Nanobody substitutions against a bacterial colicin D immunity protein domain

This site posed a problem of mixed chemistry. Its largely helical surface set nonpolar side chains among amides and charged groups, so a binder had to cover the greasy parts without leaving the polar ones short of partners. The target was a bacterial protein containing a colicin D immunity protein domain, and the binder was a nanobody.

Target sequence: MNLSKKYQELIVLLTQFLNGTLDADVLQKFVWEIIDYFSSAEKRDLPPVEEFEKVFWYVVWEVQHLATEDHLDDGTAQRELKEALAFLKGERSFPEEYIGRRP

Starting nanobody: QVQLVESGGGLVQSGDSLRLSCTASGRISSDSLIGWYRQAPGKRRELVADIILQNVLDYADSVKGRFTISRDNTKDTVYLQMNSLKPEDTAVYYCNALILEELKRYWGKGTQVTVSS

In silico complex, binder last:
């Protein structure tokens, strides 16, 4: 699994979701498959942690959390996801106190 | 290293159209985001429009239906067609590129757009 490519895909899918052109199920499935892959693999078989991963995993967990609570379409969730997209795009500084770890 | 050069700004009247151009020097891969941000006096810089990778478009709500972003793939040039301009569109418009291979963002110097009523 190439996380750099998944990072690019996450930007695309999240943009499409926030624009109303992507079903929530598609976004939820995308993040779940990434989480499942990393949860199932032996640590030695996983690639080294990369610099972009903190932001990536923060956003993956936010999407997963909101999806499991069936809140993806809430106004508050939409604002949180717009902020998450801004972090991925480097439009806002990612706070050092925020956590983004592999499963 | 990428340099971005904007052109096409100016003073126009409410209801007019204007076309901004941004030409990149240096290499812009297909795995990039390129687009336009604007900053009005006393306000934060905000997204106007992006082309994400090759063809996923994102627009600020305030410009949807009036502005169109496009790309000439043969010239490393991105355009912003701004129709039905309003005084609220007055700002410095910045070209921006995010090179995802580097996770590095490049900014142009900006071009002023002023819309009088």
């Amino acid at each position: 699994m190439n996380l750099s490519k998944k990072y690019q895909e996450l930007i695309v899918l999240l943009t499409q979701f926030l624009n109303g052109t992507l079903d929530a199920d598609v976004l939820q499935k995308f993040v779940w498959e990434i989480i499942d892959y990393f949860s199932s693999a032996e640590k030695r078989d996983l690639p080294p942690v990369e610099e972009f991963e903190k932001v990536f995993w923060y956003v993956v967990w936010e999407v997963q959390h909101l999806a499991t609570e069936d809140h993806l379409d809430d106004g508050t969730a939409q604002r949180e996801l717009k902020e998450a997209l801004a972090f991925l795009k480097g439009e806002r500084s990612f706070p050092e106190e925020y956590i983004g770890r592999r499963p | 290293q990428v340099q971005l050069v904007e052109s096409g700004g100016g003073l126009v009247q409410s209801g007019d159209s204007l076309r901004l151009s941004c030409t990149a020097s240096g290499r812009i891969s297909s795995d990039s985001l390129i687009g336009w941000y604007r900053q009005a006096p006393g306000k934060r810089r905000e997204l106007v429009a992006d082309i994400i990778l090759q063809n996923v478009l994102d627009y600020a709500d305030s410009v949807k239906g009036r502005f169109t972003i496009s790309r000439d793939n043969t010239k490393d040039t991105v355009y912003l067609q701004m129709n039905s301009l309003k005084p609220e569109d007055t700002a410095v418009y910045y070209c921006n590129a995010l090179i995802l291979e580097e996770l590095k963002r490049y900014w142009g110097k900006g071009t002023q757009v002023t819309v009088s009523s």

Residues are numbered sequentially along each chain, not by an antibody convention. All structures, and all judgments of whether binding rose, fell or held, were computed rather than measured.

In the starting model, the binder's CDR2 loop lay along target I11, V12, T15 and Q16, while CDR1 and CDR3 both reached target Q8. Binder D50 and D58 formed salt bridges with target K89. Each trial was made on the working design, the best one up to that point, and compared with it.

Trial 1. Once D58Y was introduced, the predicted interaction with the target weakened. In CDR2, D58 had rested against target T15 and paired with target K89. Tyrosine removed the negative charge and added bulk, and the variant could not be placed reliably on the target. Losing the salt bridge was a plausible cause, and D58 was kept.

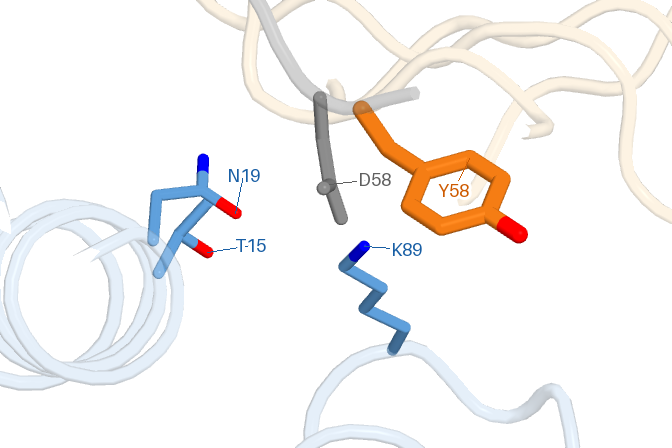
D58Y beside target T15, N19 and K89, with the old side chain gray, the new one orange and target residues blue. The close-ups each come from a single predicted structure, whose polar contacts are dashed; only those that persist from model to model count as bonds in the text.

Trial 2. With S32D introduced, the computed affinity rose sharply. Neither serine nor aspartate at this CDR1 position held a steady contact with the target. Elsewhere, binder I52 and V56 gained packing on target V12, and I52 left target T15. Binder D50 no longer sat near the like charge of target E91, although binder Y37 lost its hydrogen bond to that glutamate. The benefit may have come indirectly, through a change in how the loops sat. S32D entered the working design.

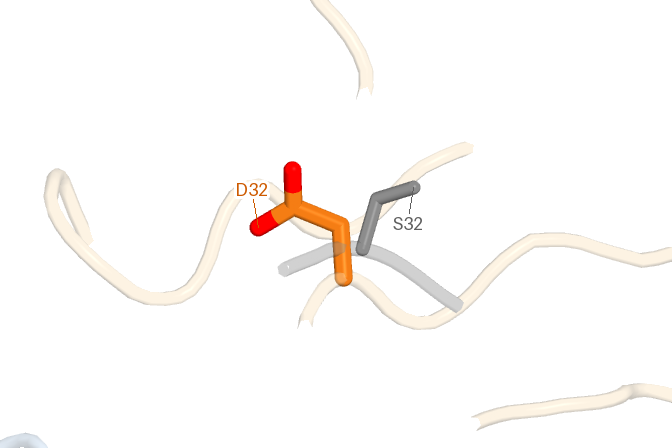
S32D, with no target residue close enough to be drawn.

Trial 3. Applied to the working design, D31W was predicted to be detrimental to binding. D31 in CDR1 had lain against target Q8, whereas the much larger tryptophan found no lasting partner. Binder I52 slid from target V12 toward I11 and T15, binder L53 picked up Q8, and binder L103 lost target Y7. The indole apparently unsettled its neighbors while contributing no contact itself, and D31 stayed.

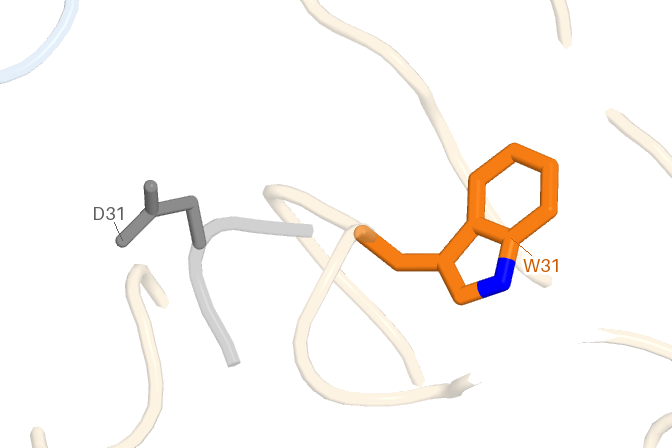
D31W, with the old binder laid onto the new pose and no target residue near enough to draw.

Trial 4. Were the binder to take on L33F, the expected result would be a large loss of binding. L33 in CDR1 had packed against target K89, whose long hydrocarbon stem can suit an aliphatic neighbor. With phenylalanine, no dependable binding arrangement emerged. The rigid ring may not have fitted that space, so leucine was retained.

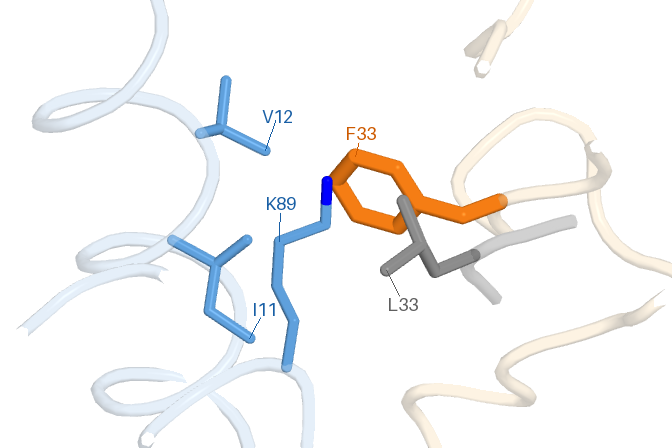
L33F with target I11, V12 and K89.

Trial 5. Once L53F was introduced, the modelled interaction weakened greatly. L53 in CDR2 had packed on target V12, but phenylalanine only grazed V12 and Q8. Binder D50 also returned to the vicinity of target E91, bringing like charges together. The flat ring seemed a poorer match than branched leucine for the small valine, and the substitution was dropped.

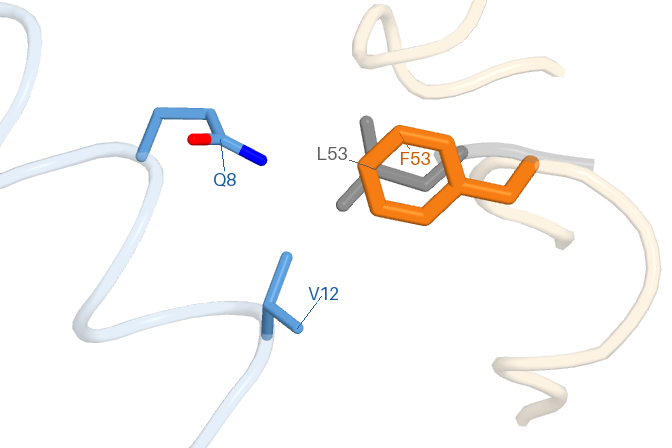
L53F with target Q8 and V12.

Trial 6. With L100F introduced, predicted affinity climbed steeply. L100 in CDR3 had touched target Y7 and Q8, and phenylalanine kept both while extending to target I11. Binder I52 also gained target Q8, and binder L103 gained target S4. This stretch of helix evidently had room for a ring, which probably covered more nonpolar surface. L100F was carried forward.

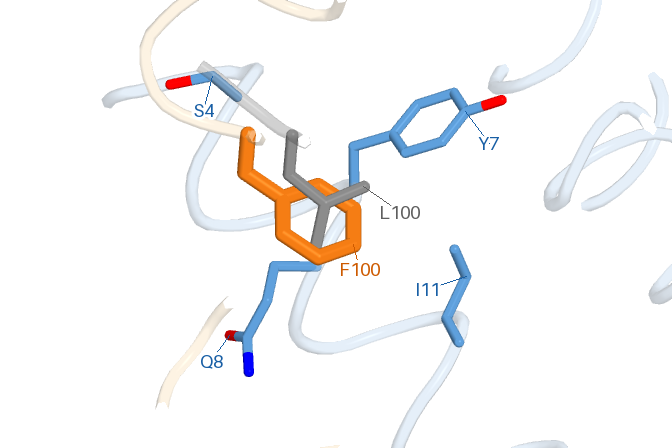
L100F with target S4, Y7, Q8 and I11.

Trial 7. Applied together, L57K, D58I and L103Y were predicted to be severely detrimental. In CDR2, the backbone of L57 had hydrogen-bonded to target N19, and D58 had paired with target K89. In CDR3, L103 had packed on target S4, Y7 and F52. The variant gave no trustworthy model of the complex. Removing the D58 charge echoed trial 1, but the added lysine or the bulkier tyrosine could also have been responsible. None was kept.

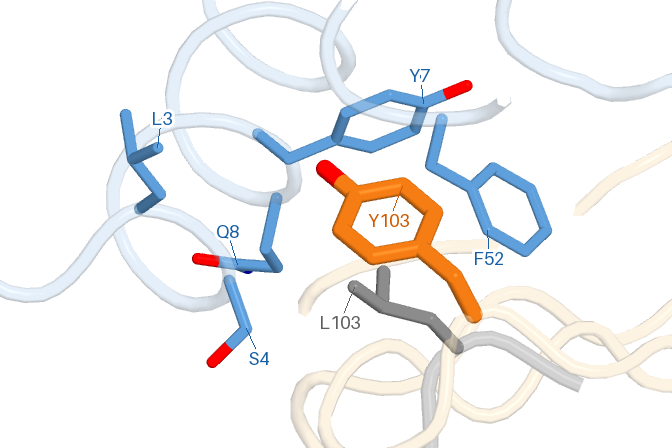
L103Y in the variant laid onto the earlier design's pose, with target L3, S4, Y7, Q8 and F52.

Trial 8. Taking on N55D, L57T and L103M was expected to improve binding. Position 55 in CDR2 had no steady target contact before or after. T57 preserved the backbone hydrogen bond to target N19, and M103 met the same target S4, Y7 and F52 as leucine had. Flexible methionine might have settled better among the aromatics, but the unchanged contacts neither explained the gain nor singled out a cause. All three joined the working design.

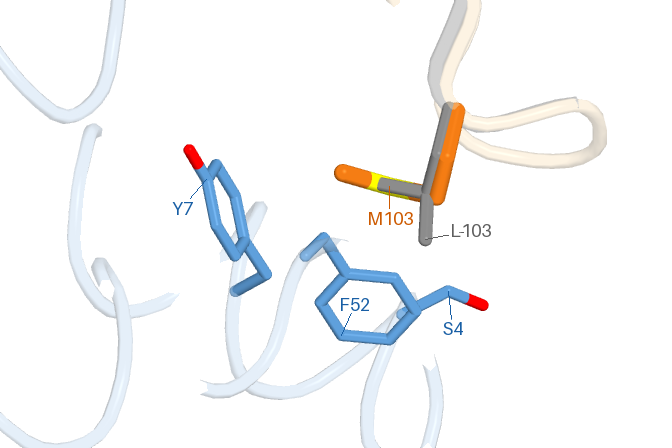
L103M with target S4, Y7 and F52.

Trial 9. Once D31Y, T57L and F100T were introduced, the computed interaction became far weaker. Y31 lost the backbone hydrogen bond that D31 had made to target Q8, while L57 kept the one to target N19. T100 touched target Y7 and hydrogen-bonded to Q8, but no longer reached I11. Binder D32 gained a hydrogen bond to Q8, binder I52 shifted from Q8 and V12 to I11 and T15, and binder D50 lost its packing on target K89. The new polar contacts apparently did not make up for these disruptions. Blame could not be assigned to one substitution, and all were discarded.

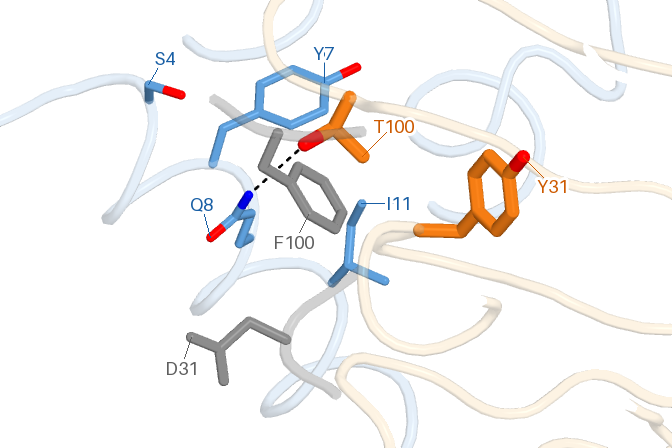
F100T and D31Y with target S4, Y7, Q8 and I11.

Trial 10. With R105Q introduced, the predicted affinity held about steady. R105 in CDR3 had hydrogen-bonded to the backbone of target K89 and rested on target G90. Glutamine kept the bond but not the packing, which suggested that neither the positive charge nor the G90 contact mattered much. The working design kept R105.

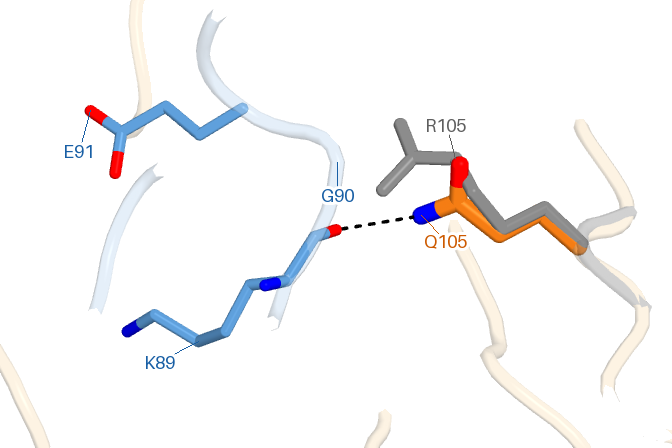
R105Q with target K89, G90 and E91.

Trial 11. Applied to this binder, R105A was predicted to be roughly neutral. Alanine gave up both the hydrogen bond to target K89 and the contact with G90. Even the bond therefore looked dispensable, perhaps because water could satisfy the target backbone equally well. R105 remained.

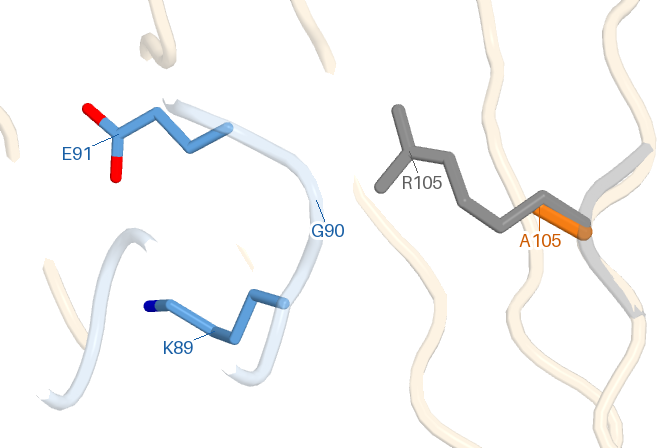
R105A with target K89, G90 and E91.

Trial 12. Were the binder to take on T57A, little change in binding would be expected. Alanine hydrogen-bonded to target N19 just as threonine and leucine had, because that bond came from the binder's main chain. The threonine side chain seemed to add little, but with no gain from alanine it stayed.

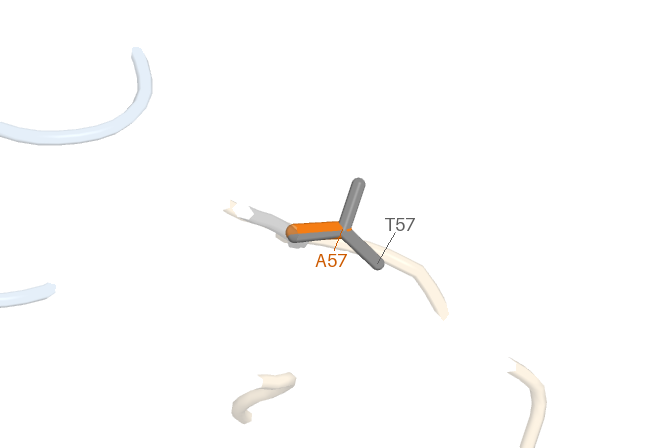
T57A, with no target residue within drawing range.

Trial 13. Once R105T was introduced, the modelled interaction persisted essentially unaltered. The short threonine made no lasting contact in place of those with target K89 and G90. This agreed with the tolerance seen for glutamine and alanine, and the working design was unchanged.

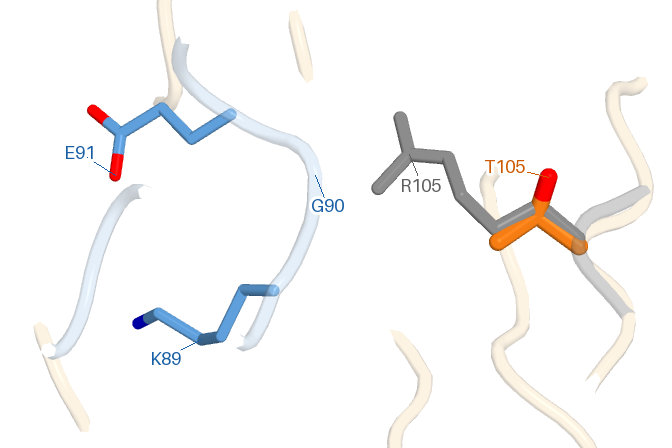
R105T with target K89, G90 and E91.

Trial 14. With I52H, M103S and R105Y introduced, the computed affinity fell steeply. I52 in CDR2 had packed on target Q8 and V12, M103 on target S4, Y7 and F52, and R105 had met target K89 and G90. No reliable complex was obtained. Making both hydrophobic packing residues more polar was a likely cause, although tyrosine at 105 had not been tested alone. The set was rejected.

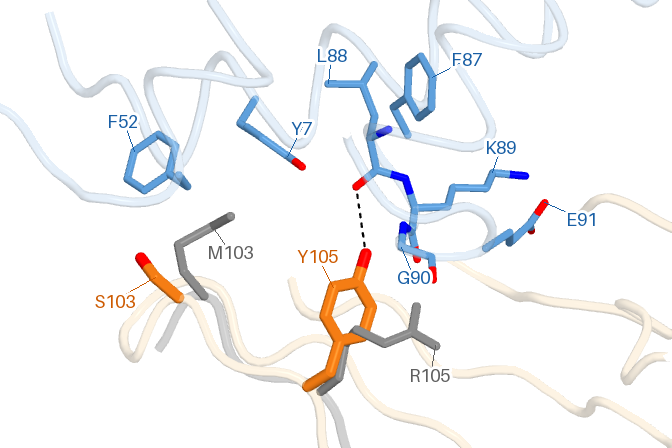
R105Y and M103S with target Y7, F52, F87, L88, K89, G90 and E91.

Trial 15. Applied to the working design, F100Y was predicted to harm binding. Phenylalanine had lain against target Y7, Q8 and I11, whereas tyrosine kept Q8 and traded the others for target S4 and K5. The added hydroxyl probably steered the ring from the nonpolar patch toward more polar surroundings. F100 was retained.

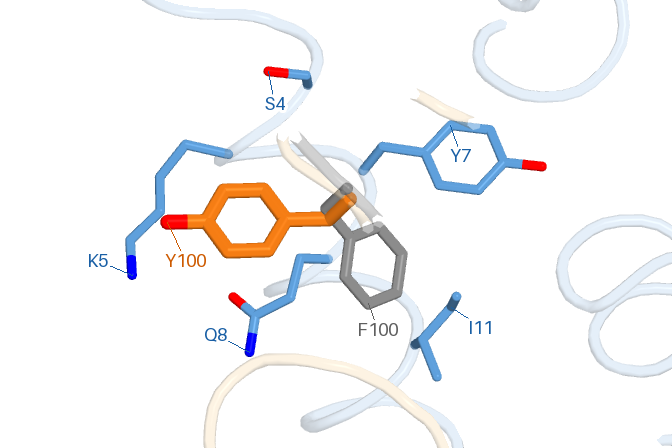
F100Y with target S4, K5, Y7, Q8 and I11.

Trial 16. Taking on I52F was expected to cost a great deal of binding. The new ring still touched target Q8 and V12, but neighboring binder L53 lost its hold on V12. The extra bulk may have pushed that part of CDR2 off the helix, and isoleucine stayed.

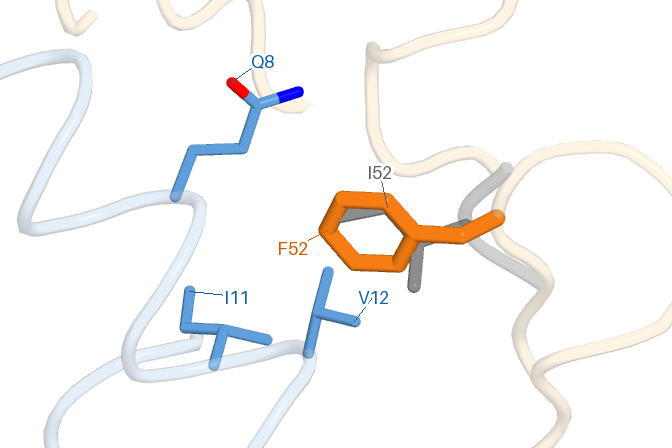
I52F with target Q8, I11 and V12.

The best design overall came from trial 8 and carried S32D, N55D, L57T, L100F and L103M. Its interface was modelled with confidence, and it was predicted to bind far better than the starting nanobody.

Final nanobody: QVQLVESGGGLVQSGDSLRLSCTASGRISSDDLIGWYRQAPGKRRELVADIILQDVTDYADSVKGRFTISRDNTKDTVYLQMNSLKPEDTAVYYCNALIFEEMKRYWGKGTQVTVSS

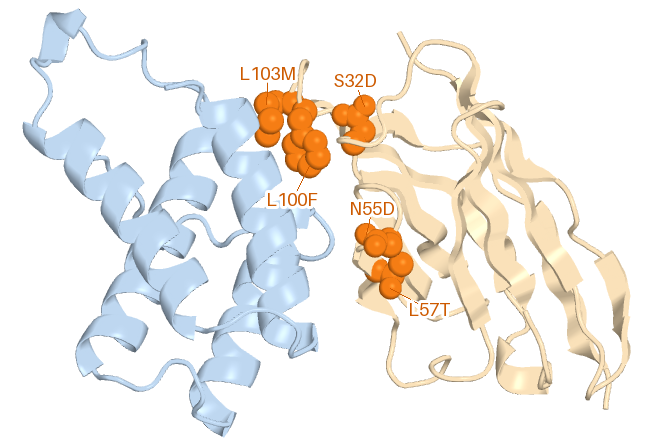
The final complex, with the target pale blue, the binder pale orange and the side chains that differ from the start as orange spheres.

The predictions favored close nonpolar packing along the target helix from S4 to Q16, with side chains matched to each spot. Binder position 100 did best with phenylalanine against target Y7, Q8 and I11, ahead of leucine and tyrosine. Aliphatic I52 and L53 suited target V12, while V56, never varied, covered T15 and Q16. Methionine at 103 lay against target S4, Y7 and F52, though its own contribution was not isolated.

Around target K89, the predictions favored keeping binder L33 and the salt bridges from D50 and D58, with D50 clear of the like charge on target E91. Aspartate was preferred at binder positions 31 and 32, the latter without direct contact. Position 57 appeared to work through its backbone bond to target N19, and position 105 accepted glutamine, alanine or threonine. The changes to avoid, by these predictions, were aromatic rings at binder positions 31, 33, 52, 53 and 58, a more polar residue at 100, and probably any loss of the negative charge at 58.